User: The target is a helix-hairpin-helix domain-containing protein from Deinococcus.

Target sequence: MTTRILLALSAALLLAGPAQAQTIVCKAPININTATAAQLKAIGLGPKLIDEVHEYRPFKNAAHVKKEMGKYMKAASLTKFLTCIKFK

Starting nanobody, numbered sequentially like the target: QVKLQESGGGLVQPGGSLRLSCASSVPLSRFHRLGWYRQAPGKQRELVAGIGKYDVTMYADSVKGRFTISRDDAKNTVFLQMNSLTTEDTAVYYCNARATVGGRRYYYWGQGTQVTVSS

Backbone model:
Amino acid sequence: MTTRILLALSAALLLAGPAQAQTIVCKAPININTATAAQLKAIGLGPKLIDEVHEYRPFKNAAHVKKEMGKYMKAASLTKFLTCIKFK
Amino acid sequence: QVKLQESGGGLVQPGGSLRLSCASSVPLSRFHRLGWYRQAPGKQRELVAGIGKYDVTMYADSVKGRFTISRDDAKNTVFLQMNSLTTEDTAVYYCNARATVGGRRYYYWGQGTQVTVSS
Repeated sequence: MTTRILLALSAALLLAGPAQAQTIVCKAPININTATAAQLKAIGLGPKLIDEVHEYRPFKNAAHVKKEMGKYMKAASLTKFLTCIKFK
Repeated sequence: QVKLQESGGGLVQPGGSLRLSCASSVPLSRFHRLGWYRQAPGKQRELVAGIGKYDVTMYADSVKGRFTISRDDAKNTVFLQMNSLTTEDTAVYYCNARATVGGRRYYYWGQGTQVTVSS
């Protein structure tokens, strides 16, 4: 008899989180297509961005990264991130 | 409805070659990633090879230089060329495809094809 009303809006909020400020720390370029989660975390990516990298790798180039990742990062952070990655 | 069907598995001697095919019921352009996974008895399923947008590829270390993933968009088919096979390559091989539609992720799997490398 008991029907729980689930807030459909809550599920949408979980799927469409806002862009977050990221502090990108780049000691040396990392290969975005083979980097481990630990390497991605060390340069400043949070869990959502690490998930996006794993979902869409392999990436061809910076434009491809910007297309898939850019909506989750502020412009300054994205610019720093793009300077910290390589593809081969 | 998306369906993936593998073929080309079988029994092969060490050092031999096989070519796996994965036919898609829809154009491959609907996917942002296609790939091959394998699962040996008693082990977890592992990525073997992936092919993303613009035909960029990635491989597990254990298969680099021996395996080649490719796609034929006109035939809606993904291939895995497997050369220099060893007994460690014995597994069920699964085709996988990933799509994002309306902001949601969809993962499609084939039923698998057995590859057995035995002398």

Advisor: All structures and outcomes here come from a structural model, so they are plausible predictions that no measurement has confirmed.

User: What does the nanobody swap R33→T do in CDR1?

Advisor: The starting design cannot be placed reliably on the target, so R33 has no known partners. The swap is a predicted loss. Placement stays uncertain, leaving the cause open.

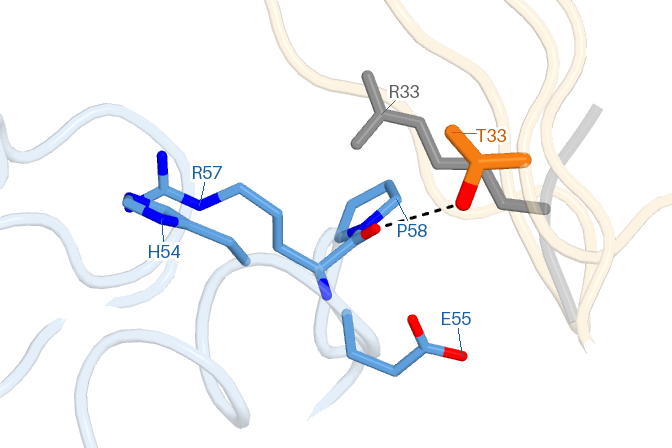
R33→T near target H54, E55, R57 and P58, with the old side chain gray, the new one orange and target residues blue. Throughout, dashed lines are the polar contacts of just the one model drawn; the text follows the consensus of the predictions, so the two can differ.

User: How about T100→D with R105→P in CDR3?

Advisor: Neither original residue has established contacts. This design ranks lower. It makes the loop more acidic and probably stiffer, but without a dependable pose neither effect can be blamed.

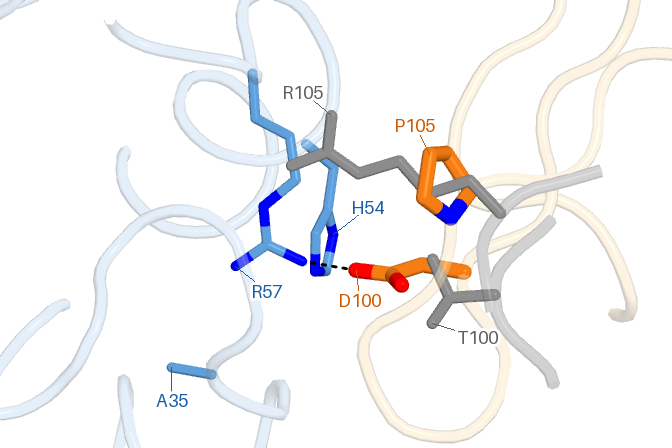
T100→D and R105→P, with target A35, H54 and R57.

User: And K53→D with V56→D in CDR2?

Advisor: What K53 and V56 touch is also unknown. Predicted binding is reduced, and no clear complex emerges to show how the added negative charges behave.

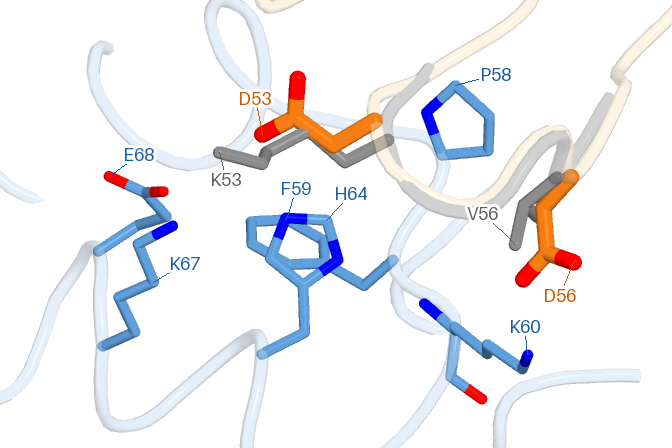
K53→D and V56→D, with target P58, F59, K60, H64, K67 and E68.

User: What about M58→Y, also in CDR2?

Advisor: M58 has no identifiable partner in the starting design. Tyrosine is predicted to be harmful, for reasons the unsettled pose cannot reveal.

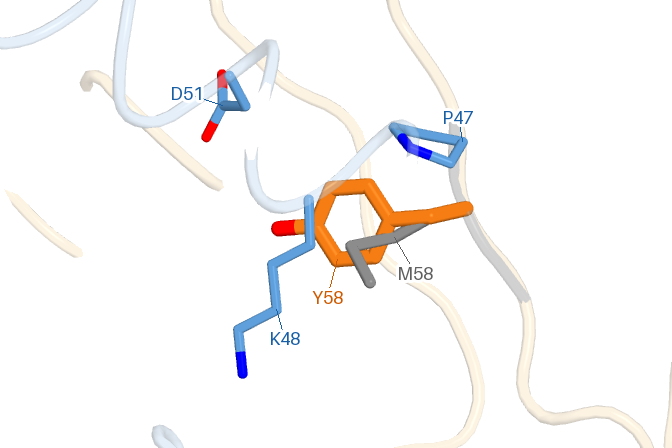
M58→Y, with target P47, K48 and D51.

User: What happens with Y107→L in CDR3?

Advisor: Y107's contacts are undefined so far. The design ranks lower. Leucine lacks the ring and hydroxyl, but the model gives no trustworthy view of whether that matters.

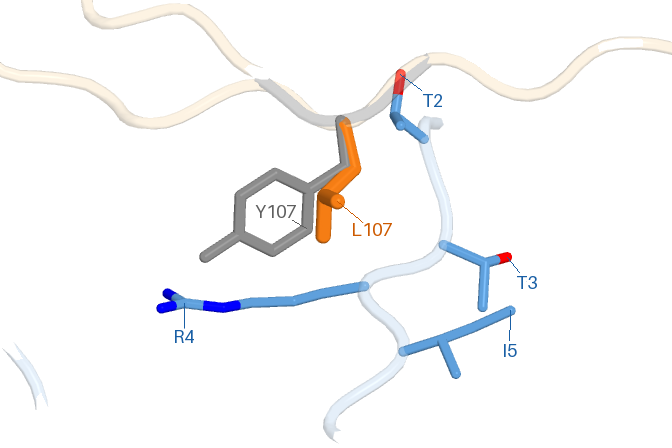
Y107→L, with target T2, T3, R4 and I5.

User: And H32→I in CDR1 with R98→T in CDR3?

Advisor: Neither old side chain can be assigned a partner. The pair brings a predicted loss, again with no reliable placement to explain it. The starting design remains the template, meaning the best so far.

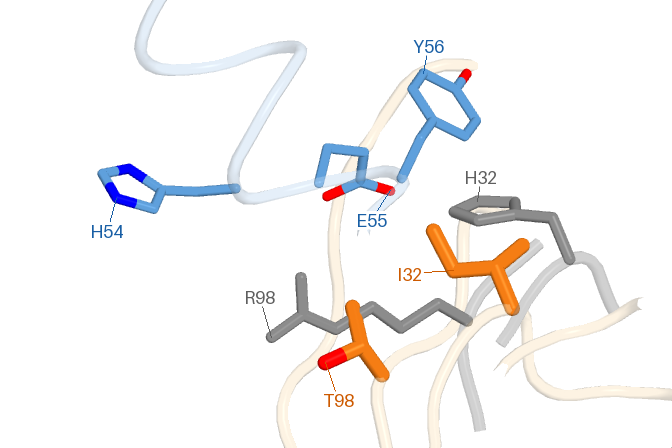
H32→I and R98→T, with target H54, E55 and Y56.

User: What does T100→A do in CDR3?

Advisor: T100 has no known contacts. Predicted binding is improved, and this becomes the template. The nanobody now adopts a credible pose, with A100 just grazing target Y56. So light a contact explains little, though a small, uncharged side chain may let the loop settle.

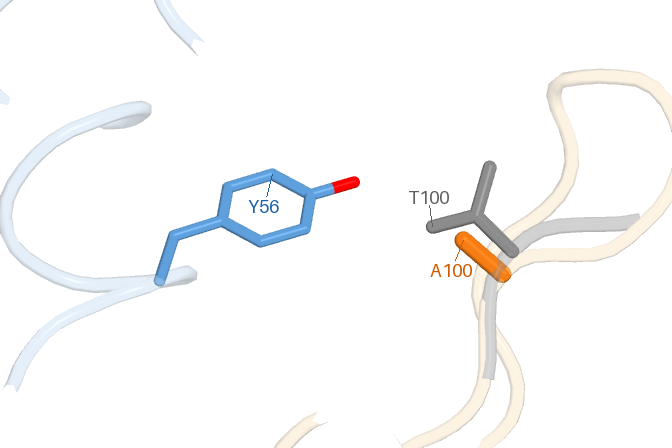
T100→A, with target Y56.

User: What about V56→Q in CDR2?

Advisor: In the template, V56 rests against target loop residues P58, F59 and K60. The swap causes a large predicted loss. The pose becomes uncertain, perhaps because flexible, polar glutamine cannot replace valine's compact packing in this setting.

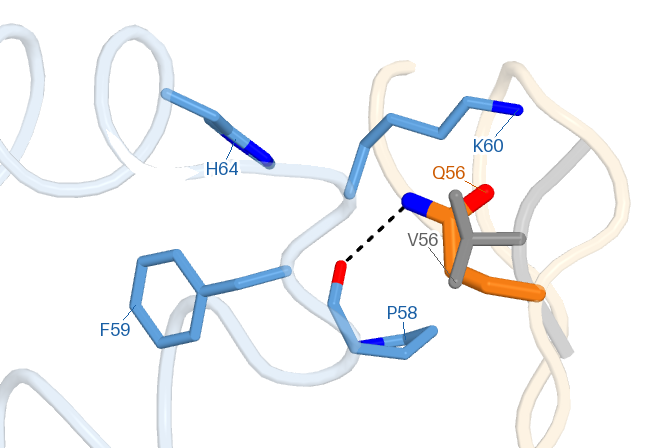
V56→Q, with target P58, F59, K60 and H64.

User: Suppose V56→Q comes with G50→P in CDR2?

Advisor: V56 has those same contacts, while G50 has no consistent partner. This design ranks higher and is the new template. The nanobody repositions, with P50 and Q56 both against target P58, and Q56 hydrogen-bonding to its backbone. Nanobody Y54 gains a hydrogen bond to target K67, and nanobody M58 meets target N33. Since glutamine alone fares badly, proline appears to make room for it by reshaping the fit. Proline alone is untested.

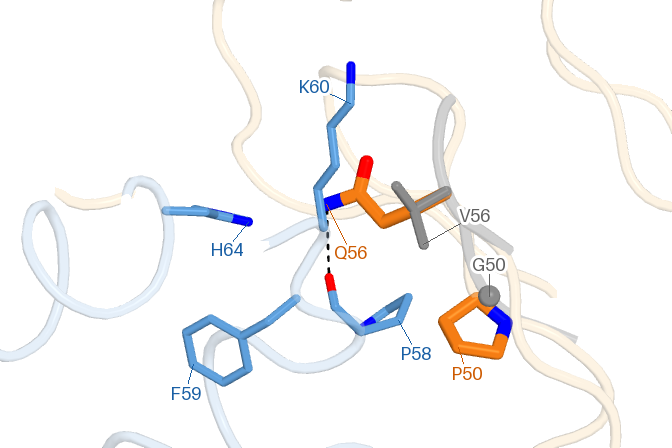
G50→P and V56→Q, with target P58, F59, K60 and H64.

User: What does Y107→F do?

Advisor: Y107 lies against target L7 and E55 and hydrogen-bonds to E55. Phenylalanine is predicted to be harmful. It only brushes E55, the pose moves, and nanobody R98 loses its hydrogen bond to E55's backbone. The missing hydroxyl probably helps anchor CDR3.

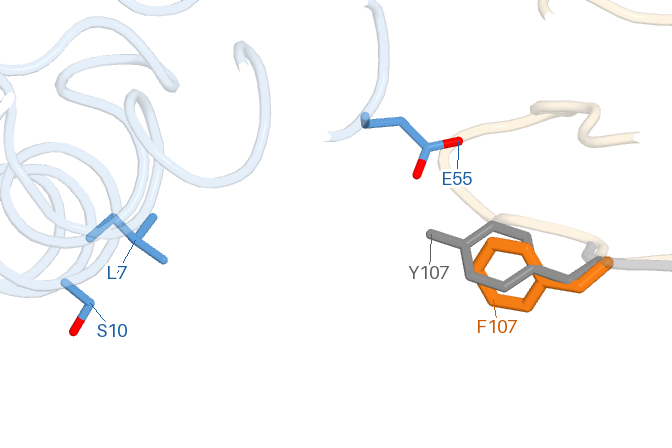
Y107→F, with target L7, S10 and E55.

User: How about H32→F with R33→S in CDR1?

Advisor: H32 hydrogen-bonds to target E55 and sits against E55 and Y56, while R33 hydrogen-bonds to the backbone of target H54 and R57. Predicted binding is sharply reduced, and the pose is no longer dependable. Phenylalanine cannot make histidine's bond and serine lacks arginine's reach, so either could be responsible.

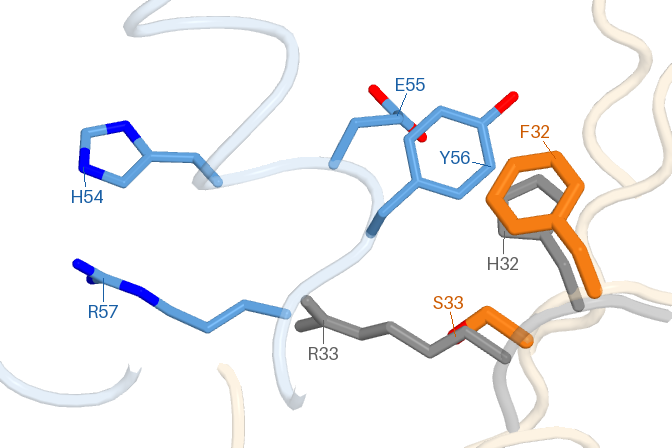
H32→F and R33→S, with target H54, E55, Y56 and R57.

User: And T57→V in CDR2 with R105→M in CDR3?

Advisor: T57 skims target P58. R105 forms salt bridges with target D51, E52 and E55 and leans on E55, despite the positive target K48 nearby. The design ranks far lower, with no convincing placement. Losing the charge facing that acidic helix is a likely cause, though the swaps are not separated.

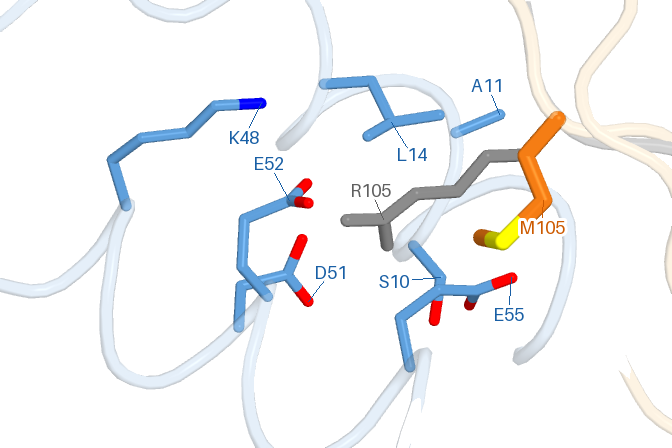
R105→M, with target S10, A11, L14, K48, D51, E52 and E55.

User: What about R104→T with Y107→D in CDR3?

Advisor: R104 has no lasting partner, whereas Y107 meets target L7 and bonds to E55. The predicted loss is large. The nanobody shifts, and neither new residue keeps a target contact. Aspartate drops the ring and may be repelled by E55, although R104→T could contribute.

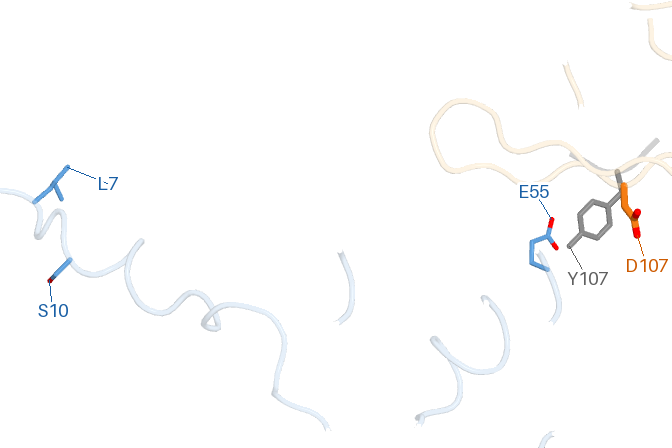
Y107→D, with target L7, S10 and E55.

User: And R105→D by itself?

Advisor: R105 pairs with target D51, E52 and E55. Reversing its charge is predicted to be very harmful. The model can no longer place the nanobody firmly, plausibly because attraction to the acidic patch turns into repulsion.

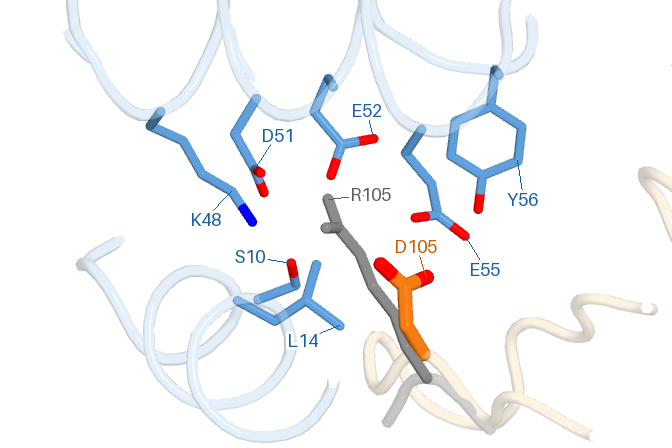
R105→D, with target S10, L14, K48, D51, E52, E55 and Y56.

User: What happens with R33→K in CDR1 and K53→E in CDR2?

Advisor: R33 bonds to the backbone of target H54 and R57, and K53 sits near the like-charged target K67. The result is a predicted gain, and both swaps enter the template. K33 keeps those backbone bonds and adds target E55's backbone, which nanobody R98 releases as the pose shifts. E53 forms a salt bridge with target K67, though the acidic E68 is close. Relieved repulsion and lysine's fit among backbone carbonyls may both help, but neither is isolated.

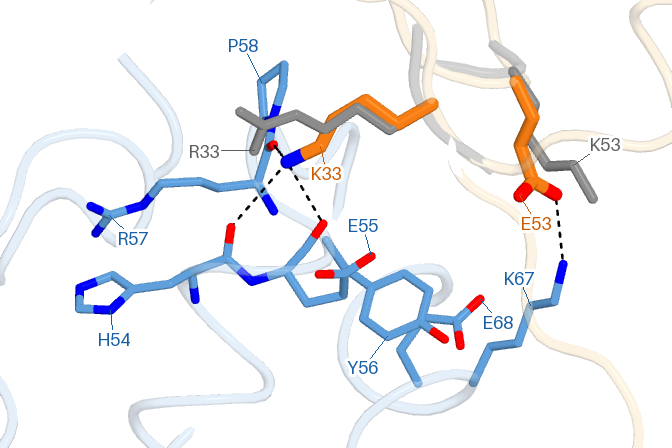
R33→K and K53→E, with target H54, E55, Y56, R57, P58, K67 and E68.

User: How about Y54→Q in CDR2 with Y107→F?

Advisor: Y54 lies along target K60 and H64 and hydrogen-bonds to K67, while Y107 touches and bonds to target E55. This design ranks lower. Q54 retains only K60, and F107 scarcely reaches E55. Both swaps remove contacts, but Y107→F is unfavorable alone in the previous template, so glutamine's share is unclear.

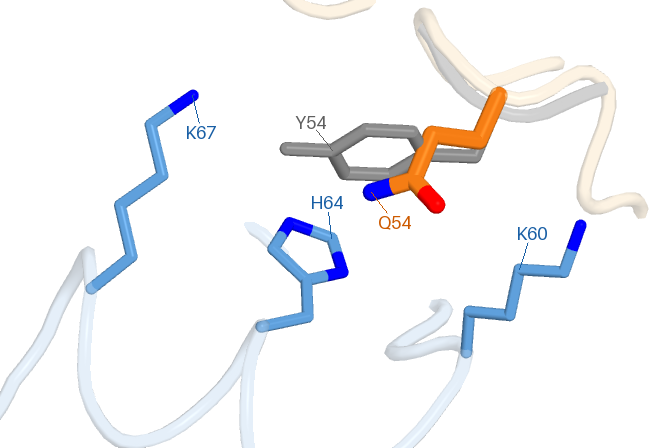
Y54→Q, with target K60, H64 and K67.

User: And E53→D with Y107→F?

Advisor: E53 pairs with target K67 beside E68, and Y107 bonds to target E55. Predicted binding is greatly reduced, and the pose becomes unreliable. The drop exceeds that of Y107→F alone, suggesting that the shorter aspartate reaches K67 poorly, although the templates differ.

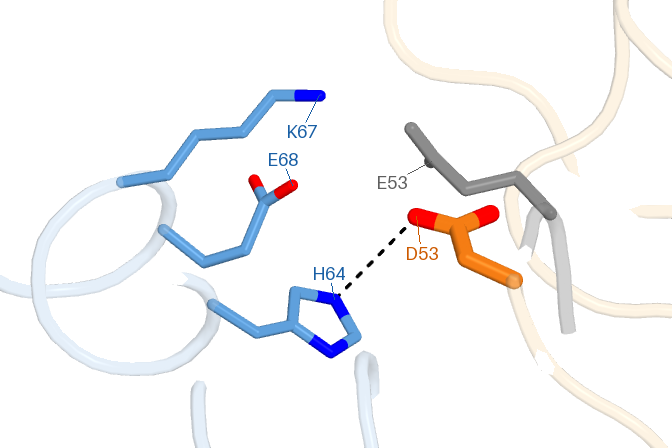
E53→D, with target H64, K67 and E68.

User: Which design is best overall?

Advisor: The template carrying R33→K, G50→P, K53→E, V56→Q and T100→A. It ranks far higher than the start, with a moderately confident predicted interface.

Final sequence: QVKLQESGGGLVQPGGSLRLSCASSVPLSRFHKLGWYRQAPGKQRELVAPIGEYDQTMYADSVKGRFTISRDDAKNTVFLQMNSLTTEDTAVYYCNARAAVGGRRYYYWGQGTQVTVSS

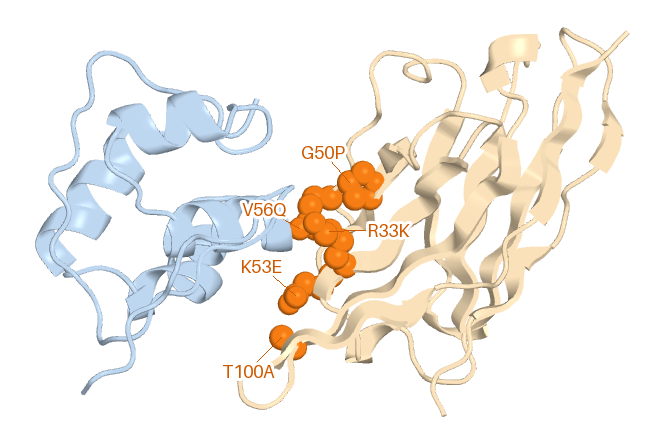
The final complex, with the target pale blue, the nanobody pale orange and side chains that differ from the start as orange spheres.

User: What does this target want from a binder?

Advisor: The predictions favor positive charges and hydrogen-bond donors around the target's acidic helix, centered on E55. Nanobody R105 spans target D51, E52 and E55, while nanobody R98 forms a salt bridge with E55, and H32 and Y107 hydrogen-bond to it. Nanobody position 33 suits a long, basic side chain that reaches the target's backbone, and position 100 suits a small alanine.

In CDR2, they favor P50 and Q56 together against target P58, with nanobody M58 beside target N33 and P58. Glutamate at nanobody 53 and tyrosine at 54 complement target K67, though their individual contributions are uncertain.

They disfavor removing or reversing the charge at nanobody 105, replacing Y107 even with phenylalanine, and introducing Q56 without P50. Designs with short side chains at 33 or aspartate at 53 also rank lower, though mostly alongside other swaps.